Designing an antibody Fv against a DUF4440 protein

A lysine projected from one strand of the target, a DUF4440 domain-containing protein from Bacillaceae, and both chains of the starting antibody reached for it.

The target sequence: METALEKHLYQLETKLLEGEVRKSATSLNELLADDFLEFSSTGKAYGKEHVLKRLPGEDDPGFLLDDFHCTPLSPESAMTSFRIYIQKTDKHSLRTSVWKRTDGKWQMTFHQGTMIGD

The starting Fv: VH: QVQLVQSGAEVKKPGSSVKVSCKASGYNIRKYTMHWVRQAPGQGLEWMGEIYPFIDLIDYNQRFKGRVTITADESTSTAYMELSSLRSEDTAVYYCARLLYSNEDPDGIWGQGTLVTVSS VL: DIVMTQTPLSLSVTPGQPASISCRSSQSLVDDYGFTLLHWYLQKPGQSPQLLIYEVSNRFSGVPDRFSGSGSGTDFTLKISRVEAEDVGVYYCMQDFGVSVTFGQGTKLEIK

Predicted structure:
Amino acid sequence: METALEKHLYQLETKLLEGEVRKSATSLNELLADDFLEFSSTGKAYGKEHVLKRLPGEDDPGFLLDDFHCTPLSPESAMTSFRIYIQKTDKHSLRTSVWKRTDGKWQMTFHQGTMIGD
Amino acid sequence: QVQLVQSGAEVKKPGSSVKVSCKASGYNIRKYTMHWVRQAPGQGLEWMGEIYPFIDLIDYNQRFKGRVTITADESTSTAYMELSSLRSEDTAVYYCARLLYSNEDPDGIWGQGTLVTVSS
Amino acid sequence: DIVMTQTPLSLSVTPGQPASISCRSSQSLVDDYGFTLLHWYLQKPGQSPQLLIYEVSNRFSGVPDRFSGSGSGTDFTLKISRVEAEDVGVYYCMQDFGVSVTFGQGTKLEIK
């Protein structure tokens, strides 16, 4: 079952994986909430400031997204889940993001990846 | 401009505690992790722990577990590190540092260091 | 904890000559985004440590281009193409990949 919200958040998630978007502080600033929080697979916590400073210097990792699912939490919030393969590192992960609609815009407020081992 | 200014040198007796302050200016301490690192005389750098005030996430080097308390007061823009049950081996310079890395200022900023001397 | 091993621990160099410092980690330092979280610091005599190189090879603002970093996996190198008197101090590699930050033992650079 695919909803308009699911299609929209799929487009935003795939947009965040594009090399051009990940190199653009302006685009990242529009897609990430001011209170954005990310947990790394090693248990580090990063905020929006960290992402905005770091991602523009990245070489494109080559993300491939699969198994996308959207779970509405409220009229103004949703959780996404999906699988990521990173071509540069040959690693797979399961990902979860929380999105919130504020002032008519959907922005990511939380992201966490769990690496698929070995 | 970003600065980290630490409290002054202290002389302490074994078994007591010390609390070192680190006042941040030029940025919002809520947004960045603050680290504490010490250096015994003639020795290398030893990480003690960190605090990310945004979510009050605190991590300690397990070597100091139970003796170190790290806190932050956003209203005064000041971080603190308290080390208890002091021993002579705790004589060191204690640094606060912001270790968020990029090619842009103001990352990589360290405080001036606080000498703590533990003597009988 | 991730163990960081530096070699040599002491280095005496004639001005104008190159210097090279090795750092080896006990495990990979590659994060979720493909960045390698290995950094180099210089502590000049009587000063706080200062960031020199971040993420293996990126020079921090104001660092002269005679400093370069390289490496991959678990083996990393800091090179100074021509040592100058102002380069004296102790060089540390550092990782912030793990929950605990760890430093190498330090390499003391002296002018011969």
């Amino acid at each position: 079952m695919e909803t308009a919200l699911e299609k929209h958040l799929y487009q935003l998630e795939t947009k965040l994986l594009e090399g051009e978007v990940r190199k653009s502080a302006t685009s990242l600033n529009e897609l990430l909430a001011d209170d954005f929080l990310e947990f790394s697979s090693t248990g580090k916590a990063y905020g929006k400031e960290h992402v905005l400073k770091r991602l523009p210097g990245e070489d494109d990792p080559g993300f491939l997204l699969d198994d996308f699912h959207c779970t509405p939490l409220s009229p103004e919030s949703a959780m996404t889940s999906f699988r990521i393969y990173i071509q540069k590192t040959d690693k797979h992960s399961l990902r979860t993001s929380v999105w919130k609609r504020t002032d008519g815009k959907w922005q990511m407020t939380f992201h966490q990846g769990t690496m698929i081992g070995d | 401009q970003v600065q980290l200014v630490q409290s002054g040198a202290e002389v302490k007796k074994p078994g007591s505690s010390v609390k070192v302050s680190c006042k941040a200016s030029g940025y919002n301490i809520r947004k960045y992790t603050m680290h504490w690192v010490r250096q015994a005389p003639g020795q290398g750098l030893e990480w003690m722990g960190e605090i990310y005030p945004f979510i009050d996430l605190i991590d300690y080097n397990q070597r100091f577990k139970g003796r170190v308390t790290i806190t932050a007061d956003e209203s005064t823009s000041t971080a603190y590190m308290e080390l208890s049950s002091l021993r002579s081996e705790d004589t060191a310079v204690y640094y606060c540092a912001r270790l968020l890395y990029s090619n842009e200022d103001p990352d990589g900023i360290w405080g001036q260091g606080t000498l703590v001397t533990v003597s009988s | 904890d991730i163990v960081m091993t530096q070699t040599p621990l002491s280095l005496s160099v004639t001005p104008g000559q190159p210097a090279s410092i090795s750092c080896r980690s006990s495990q990979s330092l590659v994060d979720d985004y493909g960045f390698t979280l290995l950094h180099w610091y210089l502590q000049k005599p009587g000063q706080s440590p200062q960031l020199l190189i971040y993420e293996v090879s990126n020079r921090f603002s104001g660092v002269p281009d005679r400093f370069s970093g390289s490496g991959s996996g678990t083996d990393f190198t800091l090179k100074i193409s021509r040592v100058e008197a102002e380069d004296v101090g102790v060089y540390y590699c550092m990782q912030d990949f793990g929950v605990s930050v760890t430093f190498g033992q330090g390499t003391k650079l002296e002018i011969k």

Every gain, loss and tie described here was a computational estimate, as was every structure; nothing was measured. Numbering runs sequentially along each chain. Binder residues carry a VH or VL label, and unlabelled residues belong to the target.

That lysine, Lys44, formed a salt bridge with VH Glu50. Nearby, CDR-H2 lay across Leu37, Phe39, Ala45 and Tyr46. CDR-H3 met a helix bearing His50 and Lys53, while CDR-L1 reached Arg22, Glu38, Ser41 and Arg54. Each round mutated the best design so far, which we will call the working design.

Round 1 changed VH tyrosine 52 to phenylalanine and VL valine 101 to aspartate. The tyrosine had packed against Ala45 and Tyr46 and hydrogen-bonded to the Gly47 backbone; the valine had grazed Lys44. Predicted binding improved, and both mutations were kept. The phenylalanine preserved the packing without the hydrogen bond, and the aspartate formed a salt bridge with Lys44. That charge pairing plausibly helped, though neither mutation was tested alone.

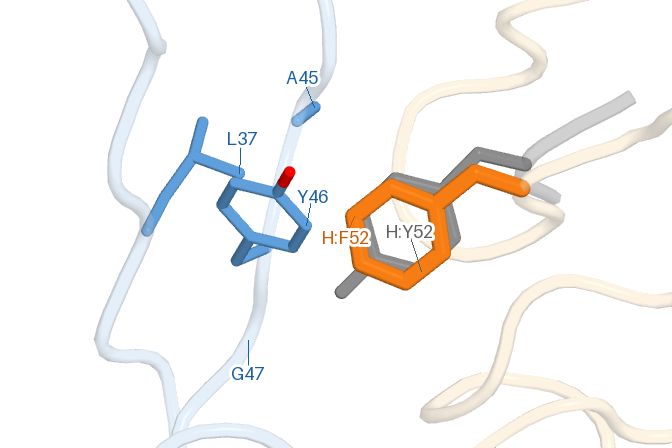
VH tyrosine 52 to phenylalanine near Ala45, Tyr46 and Gly47, with the old side chain gray, the new one orange and target residues blue. These views use one predicted model apiece and draw its polar contacts as dashes; the discussion ignores those that don't recur across predictions.

Round 2 changed VH phenylalanine 54 to lysine and VH leucine 100 to aspartate. The former had rested on Asp35 and Leu37, the latter on His50, Lys53 and Arg54. With these mutations, the binder ranked far below the working design in predicted binding. The lysine hydrogen-bonded to the Asp35 and Phe36 backbones, but the aspartate only brushed His50. Even beside basic residues, negative charge seemed a poor replacement for leucine's packing.

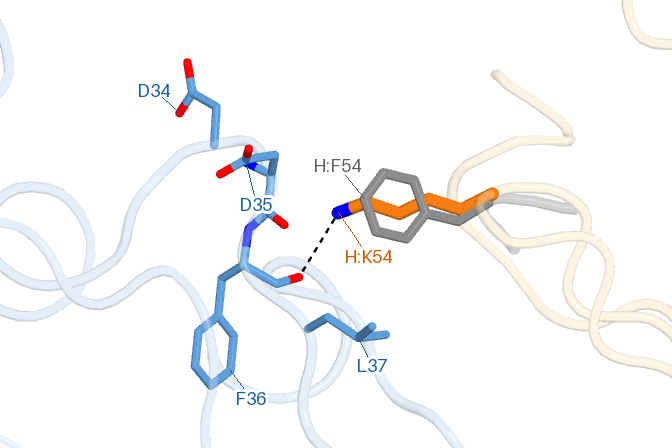
VH phenylalanine 54 to lysine, beside Asp35, Phe36 and Leu37.

Round 3 changed VH threonine 33 to phenylalanine, VH glutamate 50 to tryptophan and VH isoleucine 55 to phenylalanine. The originals had respectively grazed Ala45, paired with Lys44 and leaned on Leu37. The computed consequence was much worse binding. No reliable pose emerged, so crowding by the added rings remained only a guess.

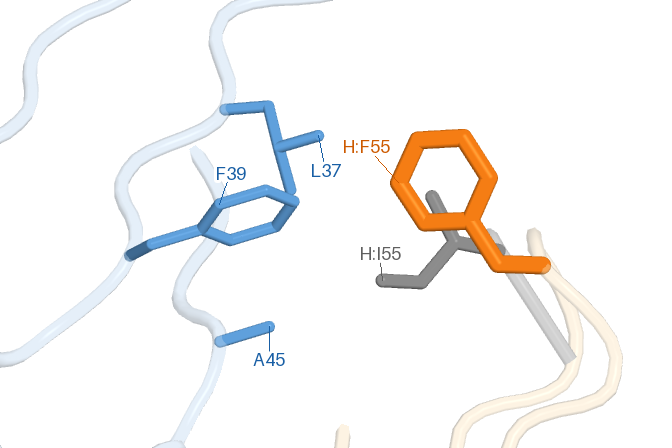
VH isoleucine 55 to phenylalanine, laid onto the earlier design's pose near Leu37, Phe39 and Ala45.

Round 4 changed VH phenylalanine 52 to aspartate, VH tyrosine 101 to aspartate and VL phenylalanine 35 to threonine. The first ring had covered Ala45 and Tyr46, the second had skimmed Lys53 and Arg54, and the third had met Glu58, Asp59 and Pro61. The modelled interaction was severely undermined. The binder could not be placed with confidence, perhaps because so much aromatic surface had gone.

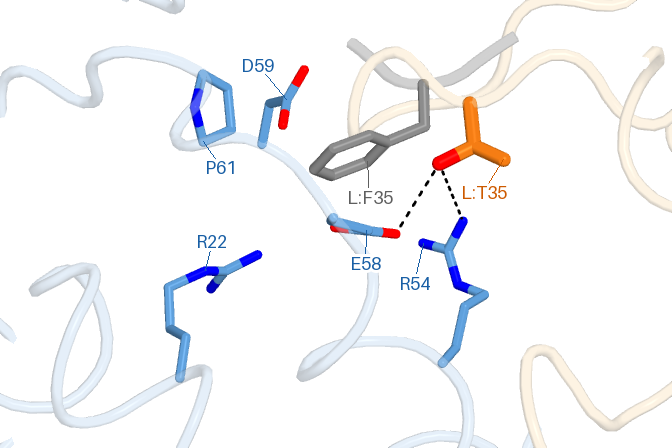
VL phenylalanine 35 to threonine, near Glu58, Asp59 and Pro61.

Round 5 changed VH glutamate 50, VH serine 102 and VL valine 99 each to tyrosine. They had contacted Lys44, Lys53 and Gly43, respectively. What we saw was roughly steady predicted binding, and the working design stayed. The VH tyrosines gave up those contacts, while VL Tyr99 remained on Gly43. A regained salt bridge from VL Asp31 to Arg54 may have compensated.

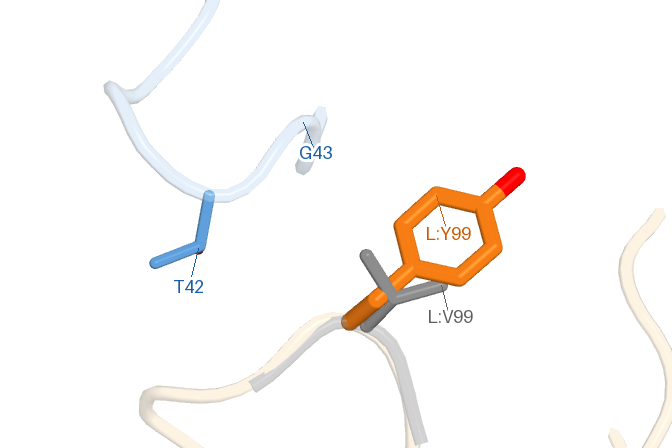
VL valine 99 to tyrosine, beside Thr42 and Gly43.

Round 6 changed VH phenylalanine 52 to tyrosine, VH phenylalanine 54 to arginine and VH glutamate 104 to tyrosine. The rings had covered Ala45, Tyr46, Asp35 and Leu37; the glutamate had no stable partner. This was predicted to leave the binder holding less tightly. All the new residues found backbone hydrogen bonds, but VH Tyr52 left Tyr46 and VH Arg54 left Leu37, possibly a poor trade.

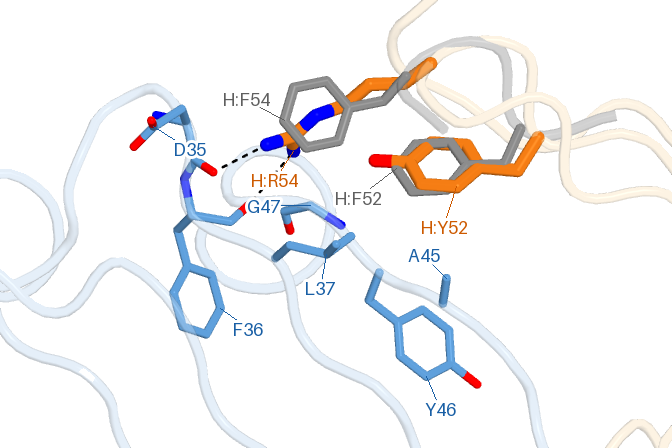
VH phenylalanine 52 to tyrosine and VH phenylalanine 54 to arginine, near Asp35, Leu37, Tyr46 and Gly47.

Round 7 changed VH leucine 100 to aspartate, VH aspartate 105 to glutamate and VL phenylalanine 35 to asparagine. The leucine had lain along His50, Lys53 and Arg54, the aspartate had paired with Lys53, and the ring had met the Pro61 loop. Predicted binding deteriorated sharply. There was no trustworthy pose to inspect, but polar groups had again replaced hydrophobic packing, a plausible cause.

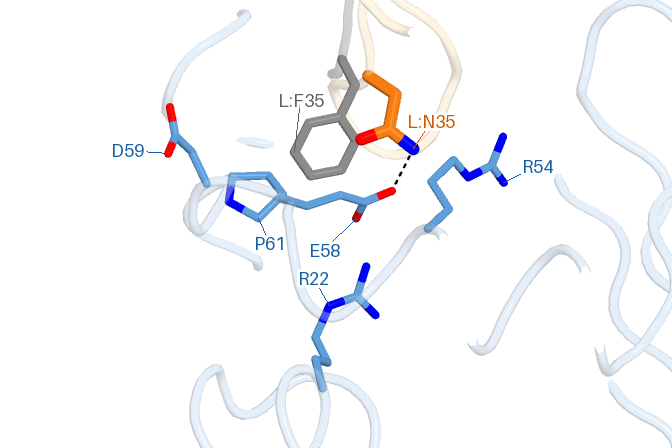
VL phenylalanine 35 to asparagine, near Glu58, Asp59 and Pro61.

Round 8 changed VL valine 30 to isoleucine and, in the framework, VL tyrosine 54 to histidine. They had scarcely reached Thr89 and Gly57, respectively. With these, predicted binding ranked below that of the working design. The isoleucine settled against Thr89, and the histidine found no lasting contact. Such small shifts did not explain the decline.

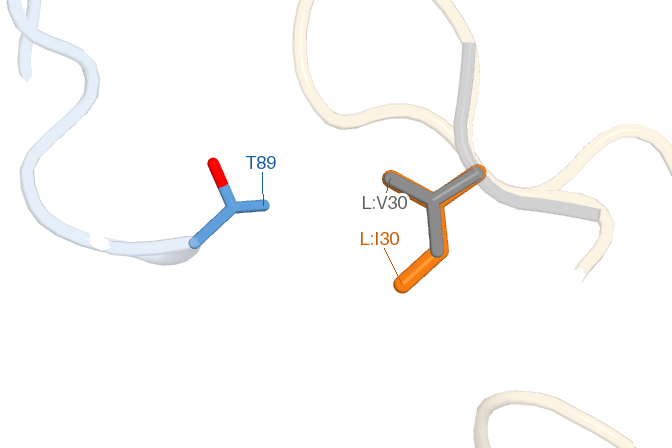
VL valine 30 to isoleucine, beside Thr89.

Round 9 changed VH phenylalanine 52 to tyrosine and VL aspartate 101 to isoleucine. The ring had sat on Ala45 and Tyr46, and the aspartate had paired with Lys44. The computed consequence was worse binding. The tyrosine exchanged Tyr46 packing for the Gly47 hydrogen bond, and the isoleucine hardly touched Lys44. Undoing the chemistry of round 1 probably accounted for the loss.

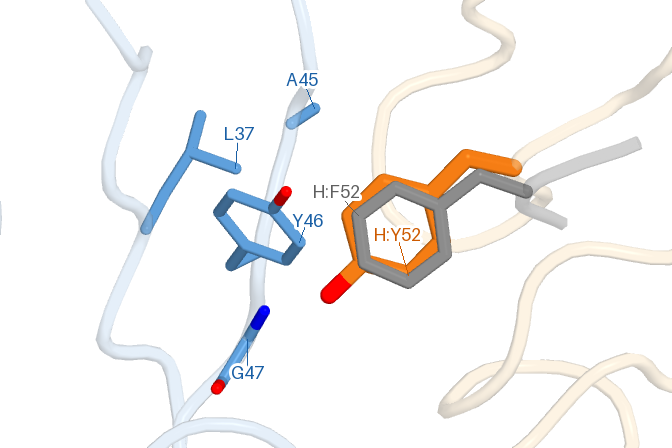
VH phenylalanine 52 to tyrosine, near Ala45, Tyr46 and Gly47.

Round 10 changed VH phenylalanine 52 to isoleucine, VH isoleucine 55 to valine and VL glycine 34 to valine. The VH pair had covered Ala45, Tyr46 and Leu37; the glycine had skirted Ile86, Lys88 and Thr89. The modelled interaction was greatly weakened. VH Val55 retained Leu37 and VL Val34 met Thr89, but VH Ile52 lost Tyr46, suggesting that a flat ring suited that spot better.

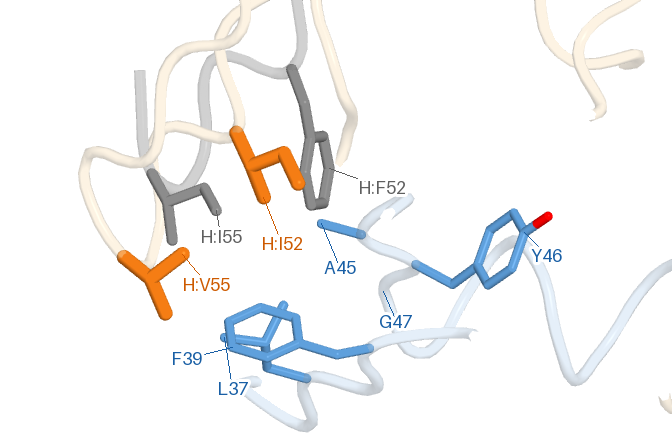
VH phenylalanine 52 to isoleucine and VH isoleucine 55 to valine, near Leu37, Ala45 and Tyr46.

Round 11 changed VH tyrosine 101 to valine and VL aspartate 31 to threonine. The tyrosine had brushed Lys53 and Arg54; the aspartate had no consistent contact. What we saw was looser predicted binding. Neither replacement engaged much, but neighbouring VH Leu100 lost Arg54 and VH Ser102 lost its hydrogen bond to Lys53, hinting at an indirect effect on CDR-H3.

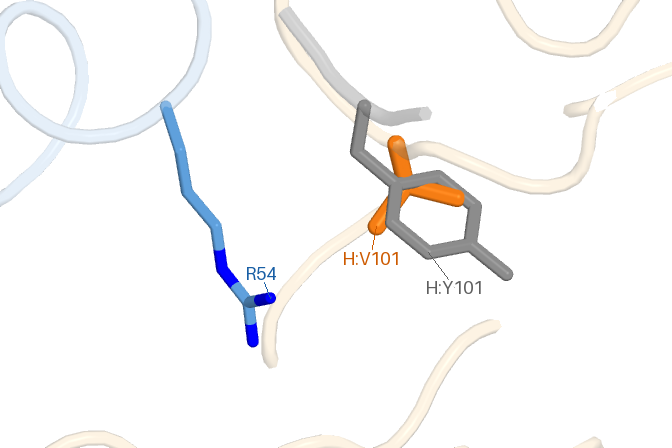
VH tyrosine 101 to valine, beside Arg54.

Round 12 changed VH phenylalanine 54 to lysine, VH leucine 57 to lysine and VL phenylalanine 35 to tyrosine. The first had rested on Asp35 and Leu37, the second had grazed Gly43 and Ala45, and the third had met the Pro61 loop. This was predicted to leave the binder holding more tightly, and it became the working design. VH Lys54 and VH Lys57 hydrogen-bonded to the Asp34 and Gly43 backbones, respectively. The tyrosine kept ring packing while bonding to Arg22 and the Asp59 backbone. These polar contacts probably helped together, and the lysine's acceptance here pointed toward VH Asp100 as the trouble in round 2.

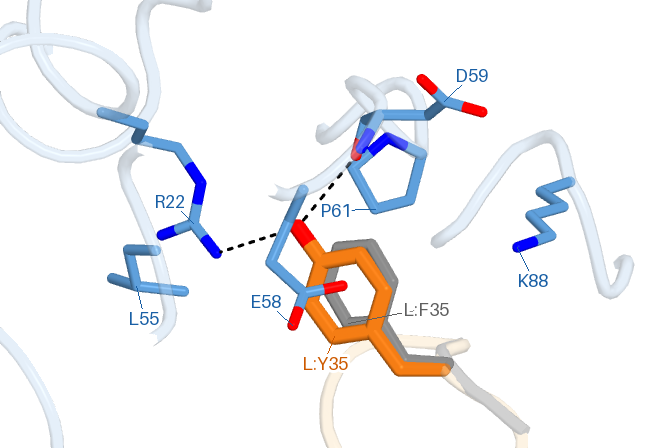
VL phenylalanine 35 to tyrosine, near Arg22, Asp59 and Pro61.

Round 13 changed VH phenylalanine 52 to methionine, VH isoleucine 55 to tryptophan and VL tyrosine 35 to phenylalanine. The VH pair had covered Ala45, Tyr46 and Leu37; the tyrosine had bonded to Arg22 and Asp59. Predicted binding deteriorated greatly. All the replacements still packed, but the tyrosine's hydrogen bonds vanished, as did that from VH Lys57 to Gly43. Added bulk apparently could not replace them.

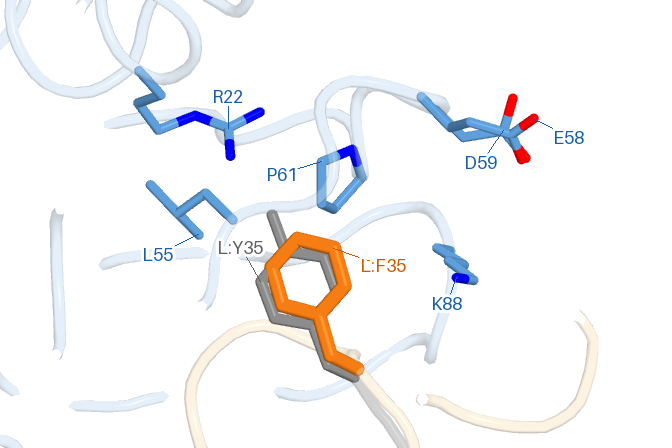
VL tyrosine 35 to phenylalanine, near Arg22, Leu55 and Pro61.

Round 14 changed VH lysine 57 to methionine, VH tyrosine 101 to aspartate and VH asparagine 103 to glutamate. The lysine had engaged Gly43 and Ala45, the tyrosine had skimmed Lys53, and the asparagine had no stable partner. Predicted binding ranked far below that of the working design. The methionine lost the Gly43 hydrogen bond and the acids merely grazed Lys53, seemingly offering little in return.

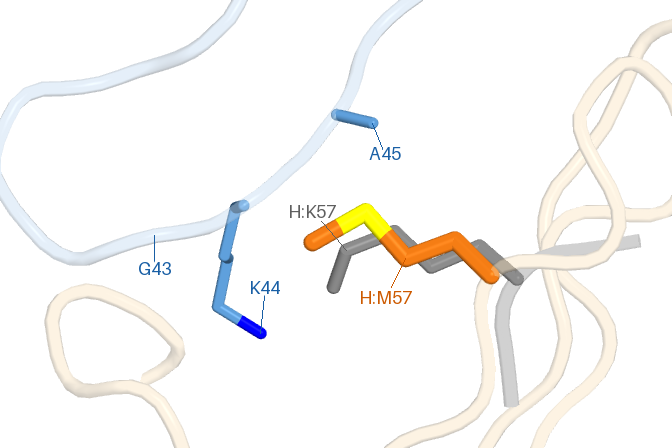
VH lysine 57 to methionine, beside Gly43, Lys44 and Ala45.

Round 15 changed VH phenylalanine 52 to tyrosine, VL tyrosine 35 to phenylalanine and VL aspartate 101 to isoleucine. Their partners had included Tyr46, Arg22 and Lys44, respectively. The computed consequence was worse binding. The Gly47 hydrogen bond returned, but likely could not offset losing the Tyr46 packing, the VL tyrosine's hydrogen bonds and the aspartate's salt bridge.

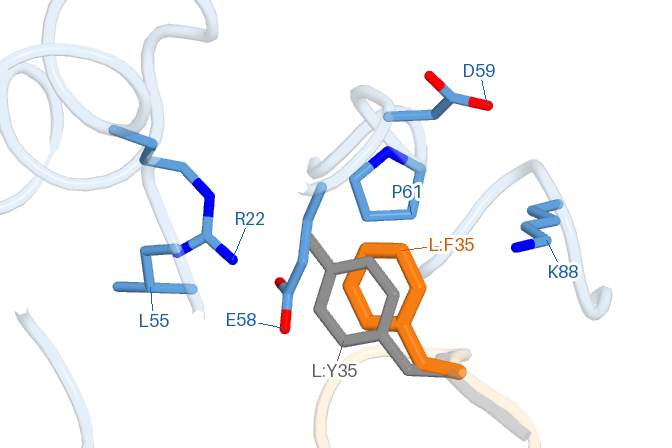
VL tyrosine 35 to phenylalanine, near Arg22, Glu58, Asp59 and Pro61.

Round 16 changed VL valine 30 to glutamine, VL aspartate 31 to tryptophan and VL leucine 37 to aspartate. The valine had lightly touched Thr89, and the others Arg54. The modelled interaction was badly undermined. The tryptophan pressed against Ser40, Tyr46 and Arg54, while VL Asp32 lost its hydrogen bonds to Ser41. The large ring may have displaced its neighbour.

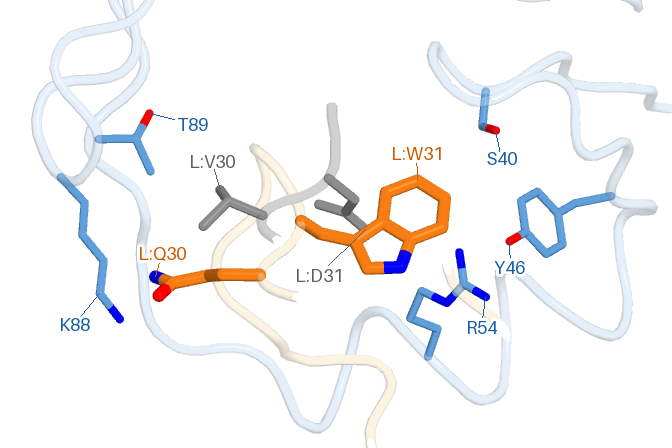
VL aspartate 31 to tryptophan and VL valine 30 to glutamine, near Ser40, Tyr46, Arg54 and Thr89.

Round 17 changed VH glycine 108 to valine, VL glycine 34 to alanine and VL glycine 98 to alanine. The first had no lasting contact, the second had bonded through its backbone to Lys88, and the third had brushed Thr42 and Lys44. What we saw was tighter predicted binding, and the mutations were kept. VL Ala34 packed against Pro61, and VH Asp107 formed a salt bridge with Lys53, although VH Val108 itself stayed off the target. Replacing flexible glycines may have steadied the loops.

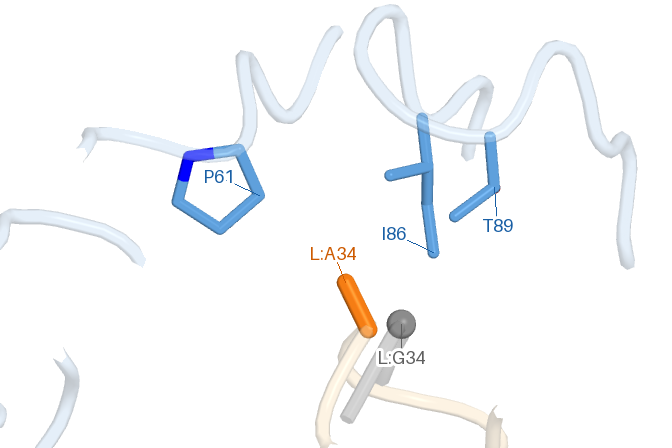
VL glycine 34 to alanine, near Pro61, Ile86 and Thr89.

That design was the best overall, with a confidently modelled interface and predicted binding far better than at the start. Its sequence: VH: QVQLVQSGAEVKKPGSSVKVSCKASGYNIRKYTMHWVRQAPGQGLEWMGEIFPKIDKIDYNQRFKGRVTITADESTSTAYMELSSLRSEDTAVYYCARLLYSNEDPDVIWGQGTLVTVSS VL: DIVMTQTPLSLSVTPGQPASISCRSSQSLVDDYAYTLLHWYLQKPGQSPQLLIYEVSNRFSGVPDRFSGSGSGTDFTLKISRVEAEDVGVYYCMQDFAVSDTFGQGTKLEIK

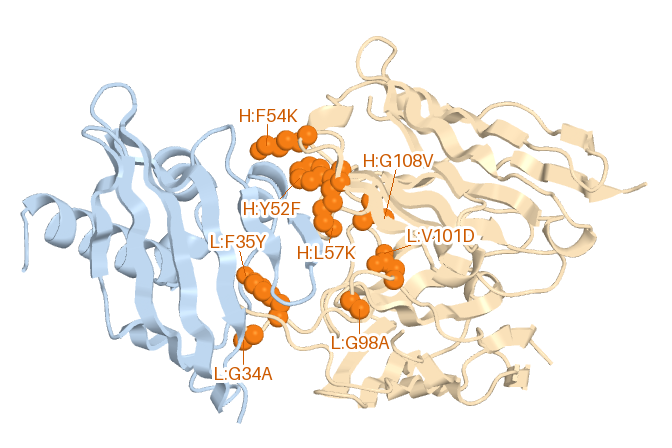
The final complex, with the target pale blue, the binder pale orange and side chains that differ from the start as orange spheres.

So what did this target want? Mutations always came in groups, so each preference was an inference. Around Lys44, the predictions favored acids, with VL Asp101 joining VH Glu50, though the latter was once replaced without net cost. Across Leu37, Phe39, Ala45 and Tyr46, they favored hydrophobic VH Phe52 and VH Ile55, flanked by VH Lys54 and VH Lys57 donating hydrogen bonds to the target's backbone. At the helix, they favored VH Leu100 for packing, with VH Glu104 and VH Asp107 pairing with Lys53.

In CDR-L1, they favored VL Tyr35, offering both a ring and a hydroxyl for Arg22, beside a small VL Ala34 on Pro61. VL Asp32 held Ser41, VL Tyr33 held Glu38 and His111, and VL Asp31 joined VL Glu55 around Arg54.

The predictions disfavored combinations that put aspartate at VH 100 or VH 101, removed the ring at VL 35, replaced phenylalanine at VH 52, or added large aromatics at VH 55 or VL 31. Overall, they favored charge and hydrogen bonds where a partner was within reach and the central packing was preserved.